Student: The target is a bacterial nucleotidyltransferase substrate binding protein of the HI0074 family.

Target sequence: MSAQDVRWIQRFNHFSKAFAQLQEAVELSKQRKLTKLEEQGLIQTFEYTHEMAWNTLKDFLEERGTKKLYGSKDATREAFKTGLIENGEIWMNMIESRNLTSHTYNEETATEVISAILHSYFAEFSDFHARMQELKEERE

Starting nanobody, numbered sequentially rather than by an antibody scheme: QLQLVESGGGLVQAGGSLRLSCTASGSANIMGWFRQGPGKEREFVAVILLLSGNTYYVDSVKGRFTISRDNAKNTLYLQMNSLKSEDTAVYYCAAIKDSASYYDYWGKGTRVTVSS

This is the structural model for those sequences.
Amino acid sequence: MSAQDVRWIQRFNHFSKAFAQLQEAVELSKQRKLTKLEEQGLIQTFEYTHEMAWNTLKDFLEERGTKKLYGSKDATREAFKTGLIENGEIWMNMIESRNLTSHTYNEETATEVISAILHSYFAEFSDFHARMQELKEERE
Amino acid sequence: QLQLVESGGGLVQAGGSLRLSCTASGSANIMGWFRQGPGKEREFVAVILLLSGNTYYVDSVKGRFTISRDNAKNTLYLQMNSLKSEDTAVYYCAAIKDSASYYDYWGKGTRVTVSS
Repeated sequence: MSAQDVRWIQRFNHFSKAFAQLQEAVELSKQRKLTKLEEQGLIQTFEYTHEMAWNTLKDFLEERGTKKLYGSKDATREAFKTGLIENGEIWMNMIESRNLTSHTYNEETATEVISAILHSYFAEFSDFHARMQELKEERE
Repeated sequence: QLQLVESGGGLVQAGGSLRLSCTASGSANIMGWFRQGPGKEREFVAVILLLSGNTYYVDSVKGRFTISRDNAKNTLYLQMNSLKSEDTAVYYCAAIKDSASYYDYWGKGTRVTVSS
């Protein structure tokens, strides 16, 4: 079976594309103040990036024989228990940030989520990308 | 118009501690500390998200520096422990009020010098 047929690798390739878009938005924010539309786009790009990331965790763990995982919290807890991720609390904060923007979206909540992306979540995705890239290369 | 005034800088020996303060004239959603060392660009040090209370730090200060806020006094603190010579910098208080990602308000800075 080629690496392209492996489900978690397919998910990870989608994550990598989303992460590149997130990186562009983060770099833009370092250069100038973002517009309201760009702030919304940063949050949306974060949401998709996280969706692909936690599904990558789930698919990886299930391929390795872990029990069926249901939802992002389940996958995050198991990834932390097995050492696939080291900062389980940061990943749980990502889940809370997504809940916050879907239930109570306003200027204050957007500011909180964007600050968390810029100061915490982006770096965690970078570590995840490097780790999963190594695992992908080992399998190939 | 938000005004930020830092204090607490000074000369300290390596391994020592200092506590910086920043008094704000009004409220903000985000407050943080930045620093600029000799010959370097200004860099992020720490931030506290005033709605949630969540804090974030640059890796080089994790475990040594603690950001906190006294809402009653409208004052932001940076407790700096186990200081190293590379922590020598002018430290700036900054705040986000009119956007989600841009620090619009800055103090004039307070100098910290860590001697060996």

All structures and binding outcomes here are computed predictions, not measurements.

What does p.Leu50Thr do to the strength of the complex?

Tutor: It is predicted to strengthen it, so this mutant becomes the template, the best design so far. The binder's Leu50 has no stable contact, while threonine grazes the target's Glu108 and Glu112. Binder residues Asn29, Leu51 and Ala100 gain packing against target Thr111, Thr109 and Ala110, respectively, though binder Ser99 loses its packing with target Lys33. The smaller side chain may help the loops settle against the target helix.

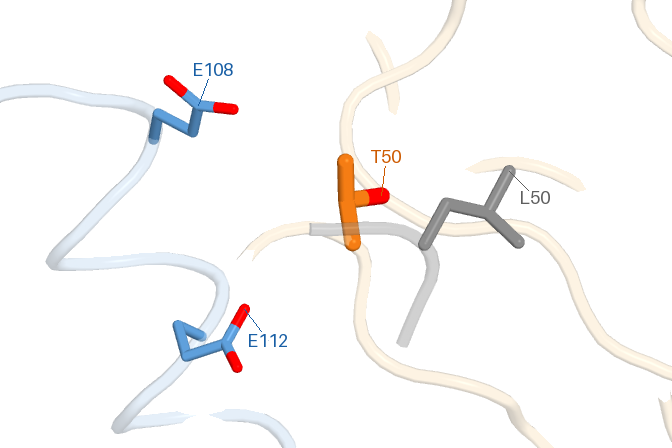
The p.Leu50Thr site, with the old side chain in gray, the new one in orange, and target Glu108 and Glu112 in blue. In every panel, a dashed line is a polar contact in that particular model; a bond that most other predictions lack is treated as absent in the text.

Student: How does p.Asn29Thr + p.Ile30Gln change binding?

Tutor: It greatly boosts predicted binding, and both mutations join the template. Thr29 keeps the contact with target Thr111 and adds Glu108. Gln30 rests against Thr111 as isoleucine does, but its amide also hydrogen-bonds to target Ser115. This polar patch may suit glutamine better than a branched hydrophobic residue, though this mutant alone cannot divide the credit.

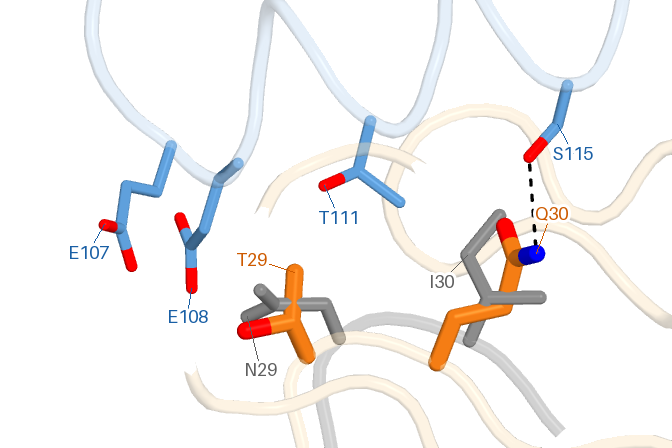
The p.Asn29Thr + p.Ile30Gln sites with target Glu107, Glu108, Thr111 and Ser115.

Student: Would p.Ser99Phe outcompete the template?

Tutor: No, it is expected to lose by a wide margin. Ser99 lightly touches the target's Lys33, Glu39, Glu107 and Thr111; phenylalanine only brushes Lys33, Lys36 and Glu39. Binder Ala100 also stops packing against target Glu39, and binder Tyr102 against target Arg32. A bulky nonpolar ring probably fits poorly among these charges.

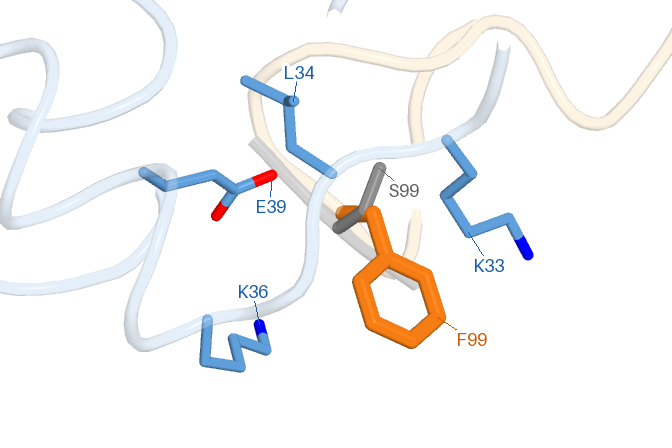
The p.Ser99Phe site with target Lys33, Leu34, Lys36 and Glu39.

Student: What does p.Asp98Lys do to the complex?

Tutor: It weakens it in the prediction, so Asp98 stays. Aspartate skims the target's Lys36 and Glu107, whereas lysine skims Lys33 and Lys36, and binder Tyr102 loses target Arg32. Bringing a positive charge toward those lysines may be unfavorable, although the contacts are faint.

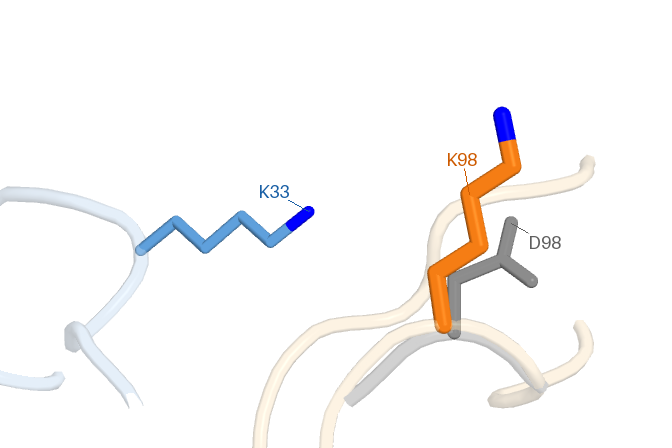
The p.Asp98Lys site with target Lys33.

Student: Explain briefly how p.Leu49Lys + p.Leu51Ile changes binding.

Tutor: It severely erodes predicted binding. In the template, Leu49 lies against target Glu112 and Ser115. Leu51 nestles among target Leu100, Glu108, Thr109 and Glu112, with a backbone hydrogen bond to Glu112. The mutant cannot be placed reliably, so its contacts are unknown. Added charge or altered branching might spoil the fit, but neither can be singled out.

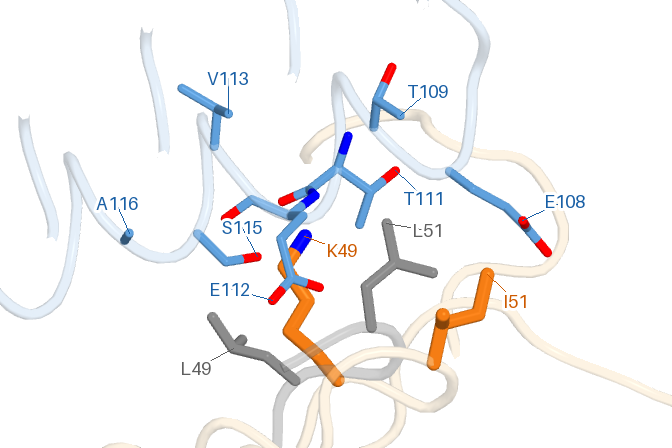
The p.Leu49Lys + p.Leu51Ile mutant laid onto the template's pose, near target Glu108, Thr109, Glu112 and Ser115.

Student: Would p.Asn54Gly + p.Ala100Arg beat the template for the target?

Tutor: No, it is predicted to lose badly. Gly54 gives up a faint contact with target Asn93. Arg100 keeps alanine's backbone hydrogen bond to target Glu39 and its packing with Glu39, Ala110 and Thr111, adding Ile114 and salt bridges to Glu39 and Glu107. However, it sits near the target's positive Lys36, and binder residues 29, 30 and 49 each lose some packing along the helix. Those costs may outweigh the salt bridges, and the glycine may contribute too.

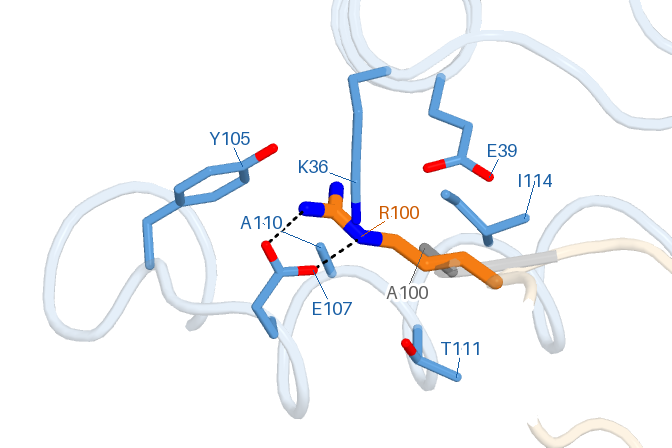
The p.Ala100Arg site with target Lys36, Glu39, Glu107 and Ile114.

Student: What does p.Tyr102Glu do to the strength of the complex?

Tutor: The modelled complex is weaker. Tyr102 lies against target Arg32 and Lys33, while glutamate keeps only Lys33 and forms no salt bridge. Binder Leu49 also loses target Ser115. A broad ring against those long side chains seems more useful than an opposite charge.

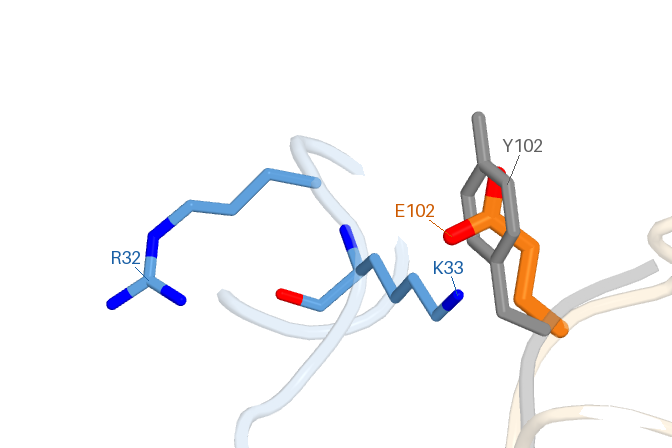
The p.Tyr102Glu site with target Arg32 and Lys33.

Student: How does p.Leu49Phe change binding?

Tutor: It sharply erodes computed binding. Phenylalanine keeps leucine's contacts with target Glu112 and Ser115 and adds Ala116. Despite some gains elsewhere, binder Gln30 loses target Thr111, binder Val47 loses target His119, and binder Thr50 loses its backbone hydrogen bond to Glu112. The larger ring may wedge its neighbors away from the helix.

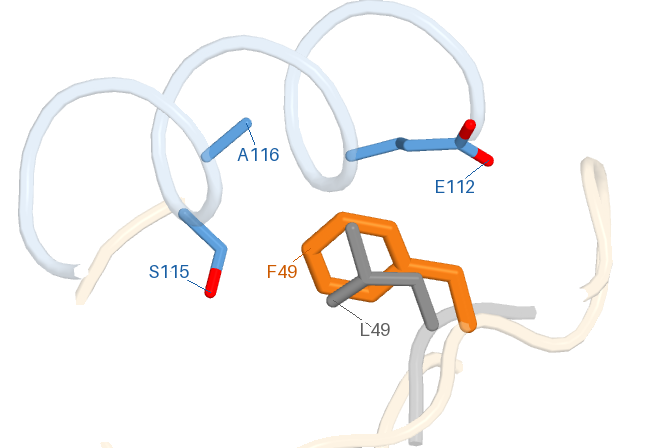
The p.Leu49Phe site with target Glu112, Ser115 and Ala116.

Student: Would p.Val47Gln + p.Ala100Asn outcompete the template?

Tutor: No, the prediction puts it far behind. The template's Val47 meets target His119, and its Ala100 fits against target Glu39, Ala110 and Thr111. Both become larger and more polar, which could disturb close packing. With no trustworthy arrangement for the mutant, contacts cannot show which mutation is responsible.

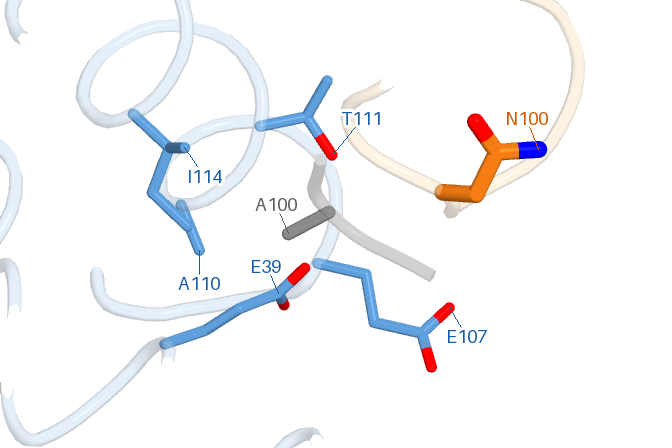
The p.Ala100Asn site with target Glu39, Ala110, Thr111 and Ile114.

Student: What does p.Gln30Ala + p.Tyr103Trp do to the complex?

Tutor: Nothing notable is predicted, and the template stays. Ala30 loses the hydrogen bond to target Ser115 and only grazes Thr111. Neither aromatic residue at 103 holds a steady contact. Other contacts shift both ways, with binder Thr29 gaining a hydrogen bond to Thr111 and binder Val47 losing target His119. Glutamine's hydrogen bond thus appears dispensable, at least alongside Trp103.

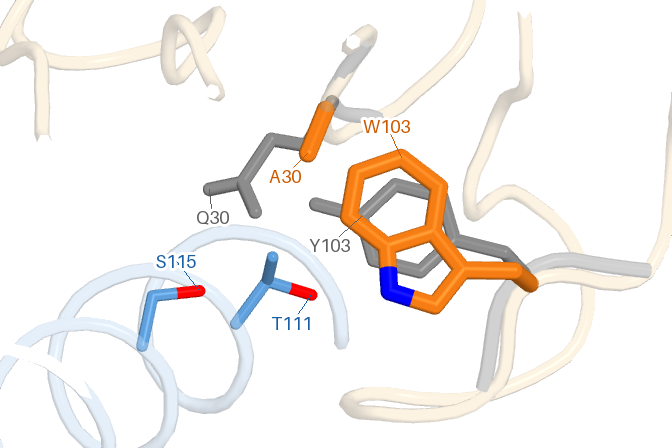
The p.Gln30Ala + p.Tyr103Trp sites with target Thr111 and Ser115.

Student: Explain how p.Ser52Lys changes binding.

Tutor: It greatly erodes predicted binding. Ser52 hydrogen-bonds to target Glu112 through both backbone and side chain. Lysine keeps the backbone bond and reaches target Glu96 for a salt bridge, but the hydroxyl's bond is gone, and binder Ile96 loses its packing with target Thr111. A flexible salt bridge is apparently a poor trade for that short polar contact.

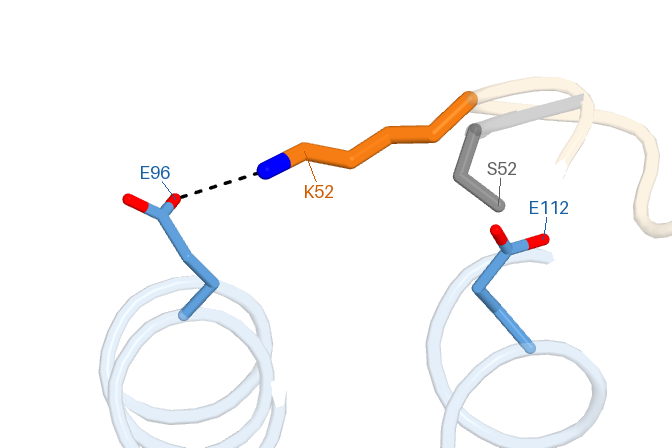
The p.Ser52Lys site with target Glu96 and Glu112.

Student: Would p.Leu49His win against the template?

Tutor: No, it is expected to lose heavily. Histidine retains packing with target Glu112 and Ser115, adds Ala116 and hydrogen-bonds to Ser115. Yet binder Val47 and Tyr56 both lose target His119, and binder Leu51 loses target Leu100. As with phenylalanine, a ring here seems to gain local contacts at its neighbors' expense.

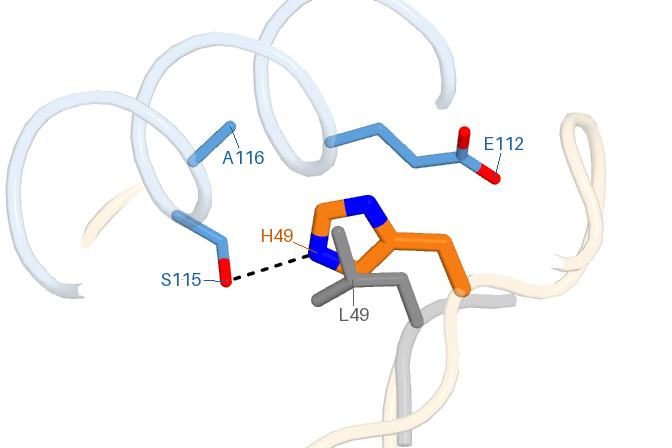
The p.Leu49His site with target Glu112, Ser115 and Ala116.

Student: What does p.Asp98Glu + p.Ser101Thr do to the strength of the complex?

Tutor: It is predicted to weaken it. Glu98 replaces aspartate's faint contacts with a backbone hydrogen bond to target Lys36. Thr101 leans on target Ile114 but lacks serine's hydrogen bond to target Glu39. Losing that bond may be the cost, though the mutations are not separated.

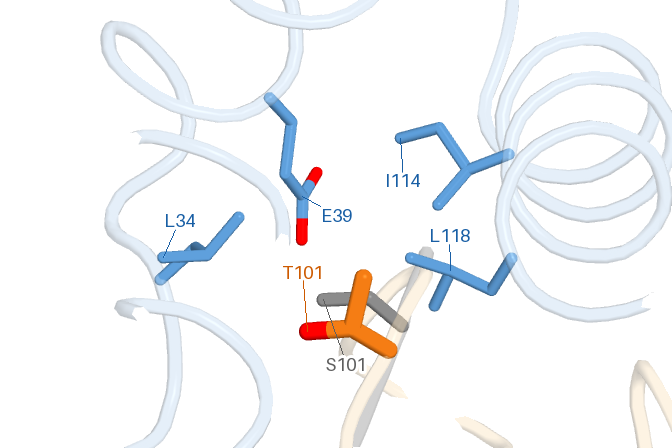
The p.Ser101Thr site with target Leu34, Glu39, Ile114 and Leu118.

Student: How does p.Thr29Asn + p.Thr50Leu change binding?

Tutor: It leaves predicted binding about as is, so the template keeps both threonines. Asn29 holds on to target Thr111 and trades Glu108 for Glu107. Leu50 keeps the backbone hydrogen bond to target Glu112 and adds packing with Glu108.

This mutant differs from the starting nanobody only by p.Ile30Gln, so that mutation appears sufficient for the gain. Since alanine is also tolerated there in a paired mutant, removing isoleucine may matter more than adding an amide.

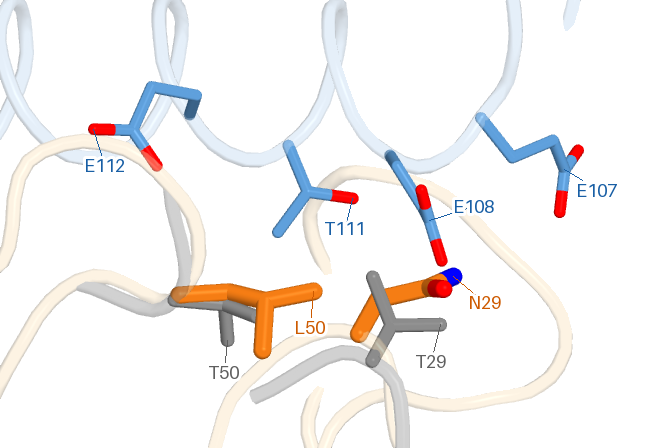
The p.Thr29Asn + p.Thr50Leu sites with target Glu107, Glu108, Thr111 and Glu112.

Student: Would p.Leu51His outcompete the template?

Tutor: No, it falls far short in the prediction. Histidine touches and hydrogen-bonds to target Glu108, but gives up leucine's contacts with Leu100, Thr109 and Glu112. Binder Thr29 also loses its packing, and binder Thr50 its backbone bond to Glu112. Leucine's nonpolar shape probably seats this loop in a way the polar ring cannot.

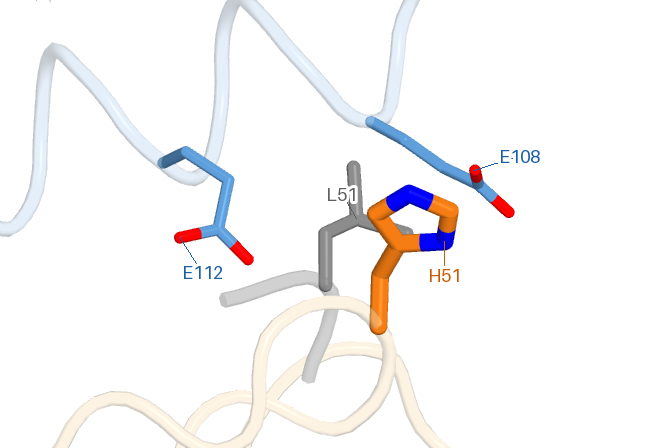
The p.Leu51His site with target Glu108 and Glu112, the template laid onto the mutant's pose.

Student: What does p.Thr29Asn + p.Ala100Pro do to the complex?

Tutor: It weakens the modelled complex. Asn29 loses threonine's contacts with target Glu108 and Thr111. Pro100 still meets target Glu39 and Thr111, but loses Ala110 and the backbone hydrogen bond to Glu39. Proline has no backbone NH to donate, and Asn29 is tolerated in another pairing, so proline is the likelier cause, though it is not isolated.

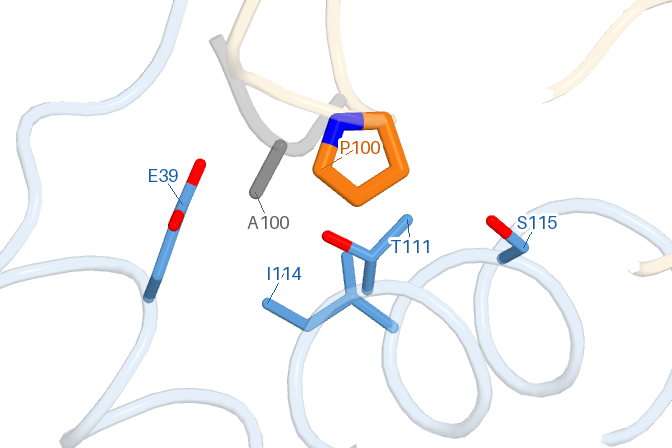
The p.Ala100Pro site with target Glu39, Thr111, Ile114 and Ser115, the template laid onto the mutant's pose.

Student: Explain briefly how p.Thr29His + p.Asp104Ser changes binding.

Tutor: Computed binding stays much the same, and the template is retained. His29 keeps target Glu108 and Thr111, adding packing and a hydrogen bond with Glu107. Ser104 loses aspartate's salt bridge to target Lys33. The gain and loss may cancel, or both may be minor.

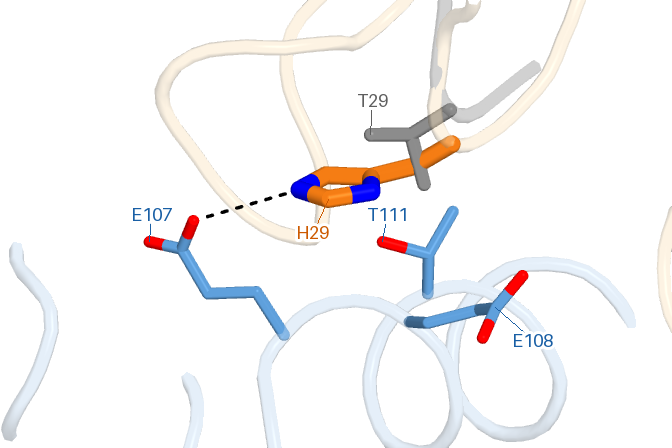
The p.Thr29His site with target Glu107, Glu108 and Thr111.

Student: Would p.Ile96Leu + p.Ala100Pro outcompete the template?

Tutor: No, it is predicted to lose by a long way. The binder's Ile96 rests on target Thr111, whereas leucine only brushes Thr111 and Ser115. Pro100 keeps alanine's packing and adds target Ile114, but again lacks the backbone bond to Glu39. Looser packing at 96 may compound that loss.

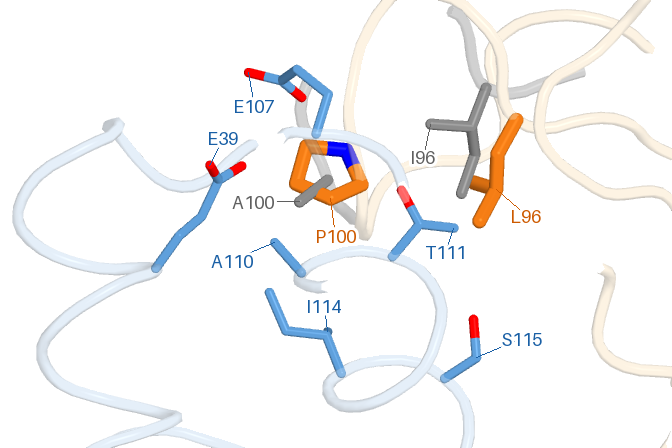
The p.Ile96Leu + p.Ala100Pro sites with target Glu39, Ala110, Thr111, Ile114 and Ser115.

Student: Which design is best overall?

Tutor: The template carrying p.Asn29Thr + p.Ile30Gln + p.Leu50Thr. Its predicted binding is far better than the starting nanobody's, and its interface is modelled with confidence.

Final sequence: QLQLVESGGGLVQAGGSLRLSCTASGSATQMGWFRQGPGKEREFVAVILTLSGNTYYVDSVKGRFTISRDNAKNTLYLQMNSLKSEDTAVYYCAAIKDSASYYDYWGKGTRVTVSS

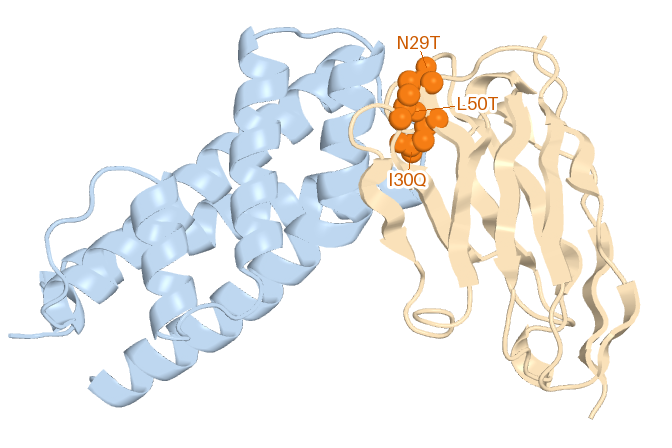
The whole final complex, with the target pale blue, the binder pale orange, and side chains that differ from the start as orange spheres.

Student: What does this target want from a binder?

Tutor: The predictions favor a close fit along the target helix from Glu108 to Ser120. On the binder, that means leucines at 49 and 51, a small hydroxyl at 52, and backbone hydrogen bonds from residues 50 to 52 to target Glu112. Binder Phe44, Val47 and Tyr56 supply nonpolar and aromatic packing around target His119, while binder Ile96 and Gln30 meet target Thr111. Glutamine is favored over isoleucine at 30, whereas positions 29 and 50 appear more forgiving.

Near target Glu39, they favor small binder residues: Ser99, Ala100 with its backbone free to hydrogen-bond, and Ser101, although the evidence at 100 and 101 comes from paired mutations. Beside the target's basic Arg32, Lys33 and Lys36, they favor keeping the binder's aromatic Tyr102 and acidic Asp98.

They disfavor rings at binder positions 49, 51 and 99, lysine at 52 or 98, glutamate at 102, and probably proline or larger residues at 100. A new salt bridge or hydrogen bond is not expected to help when it costs the surrounding fit.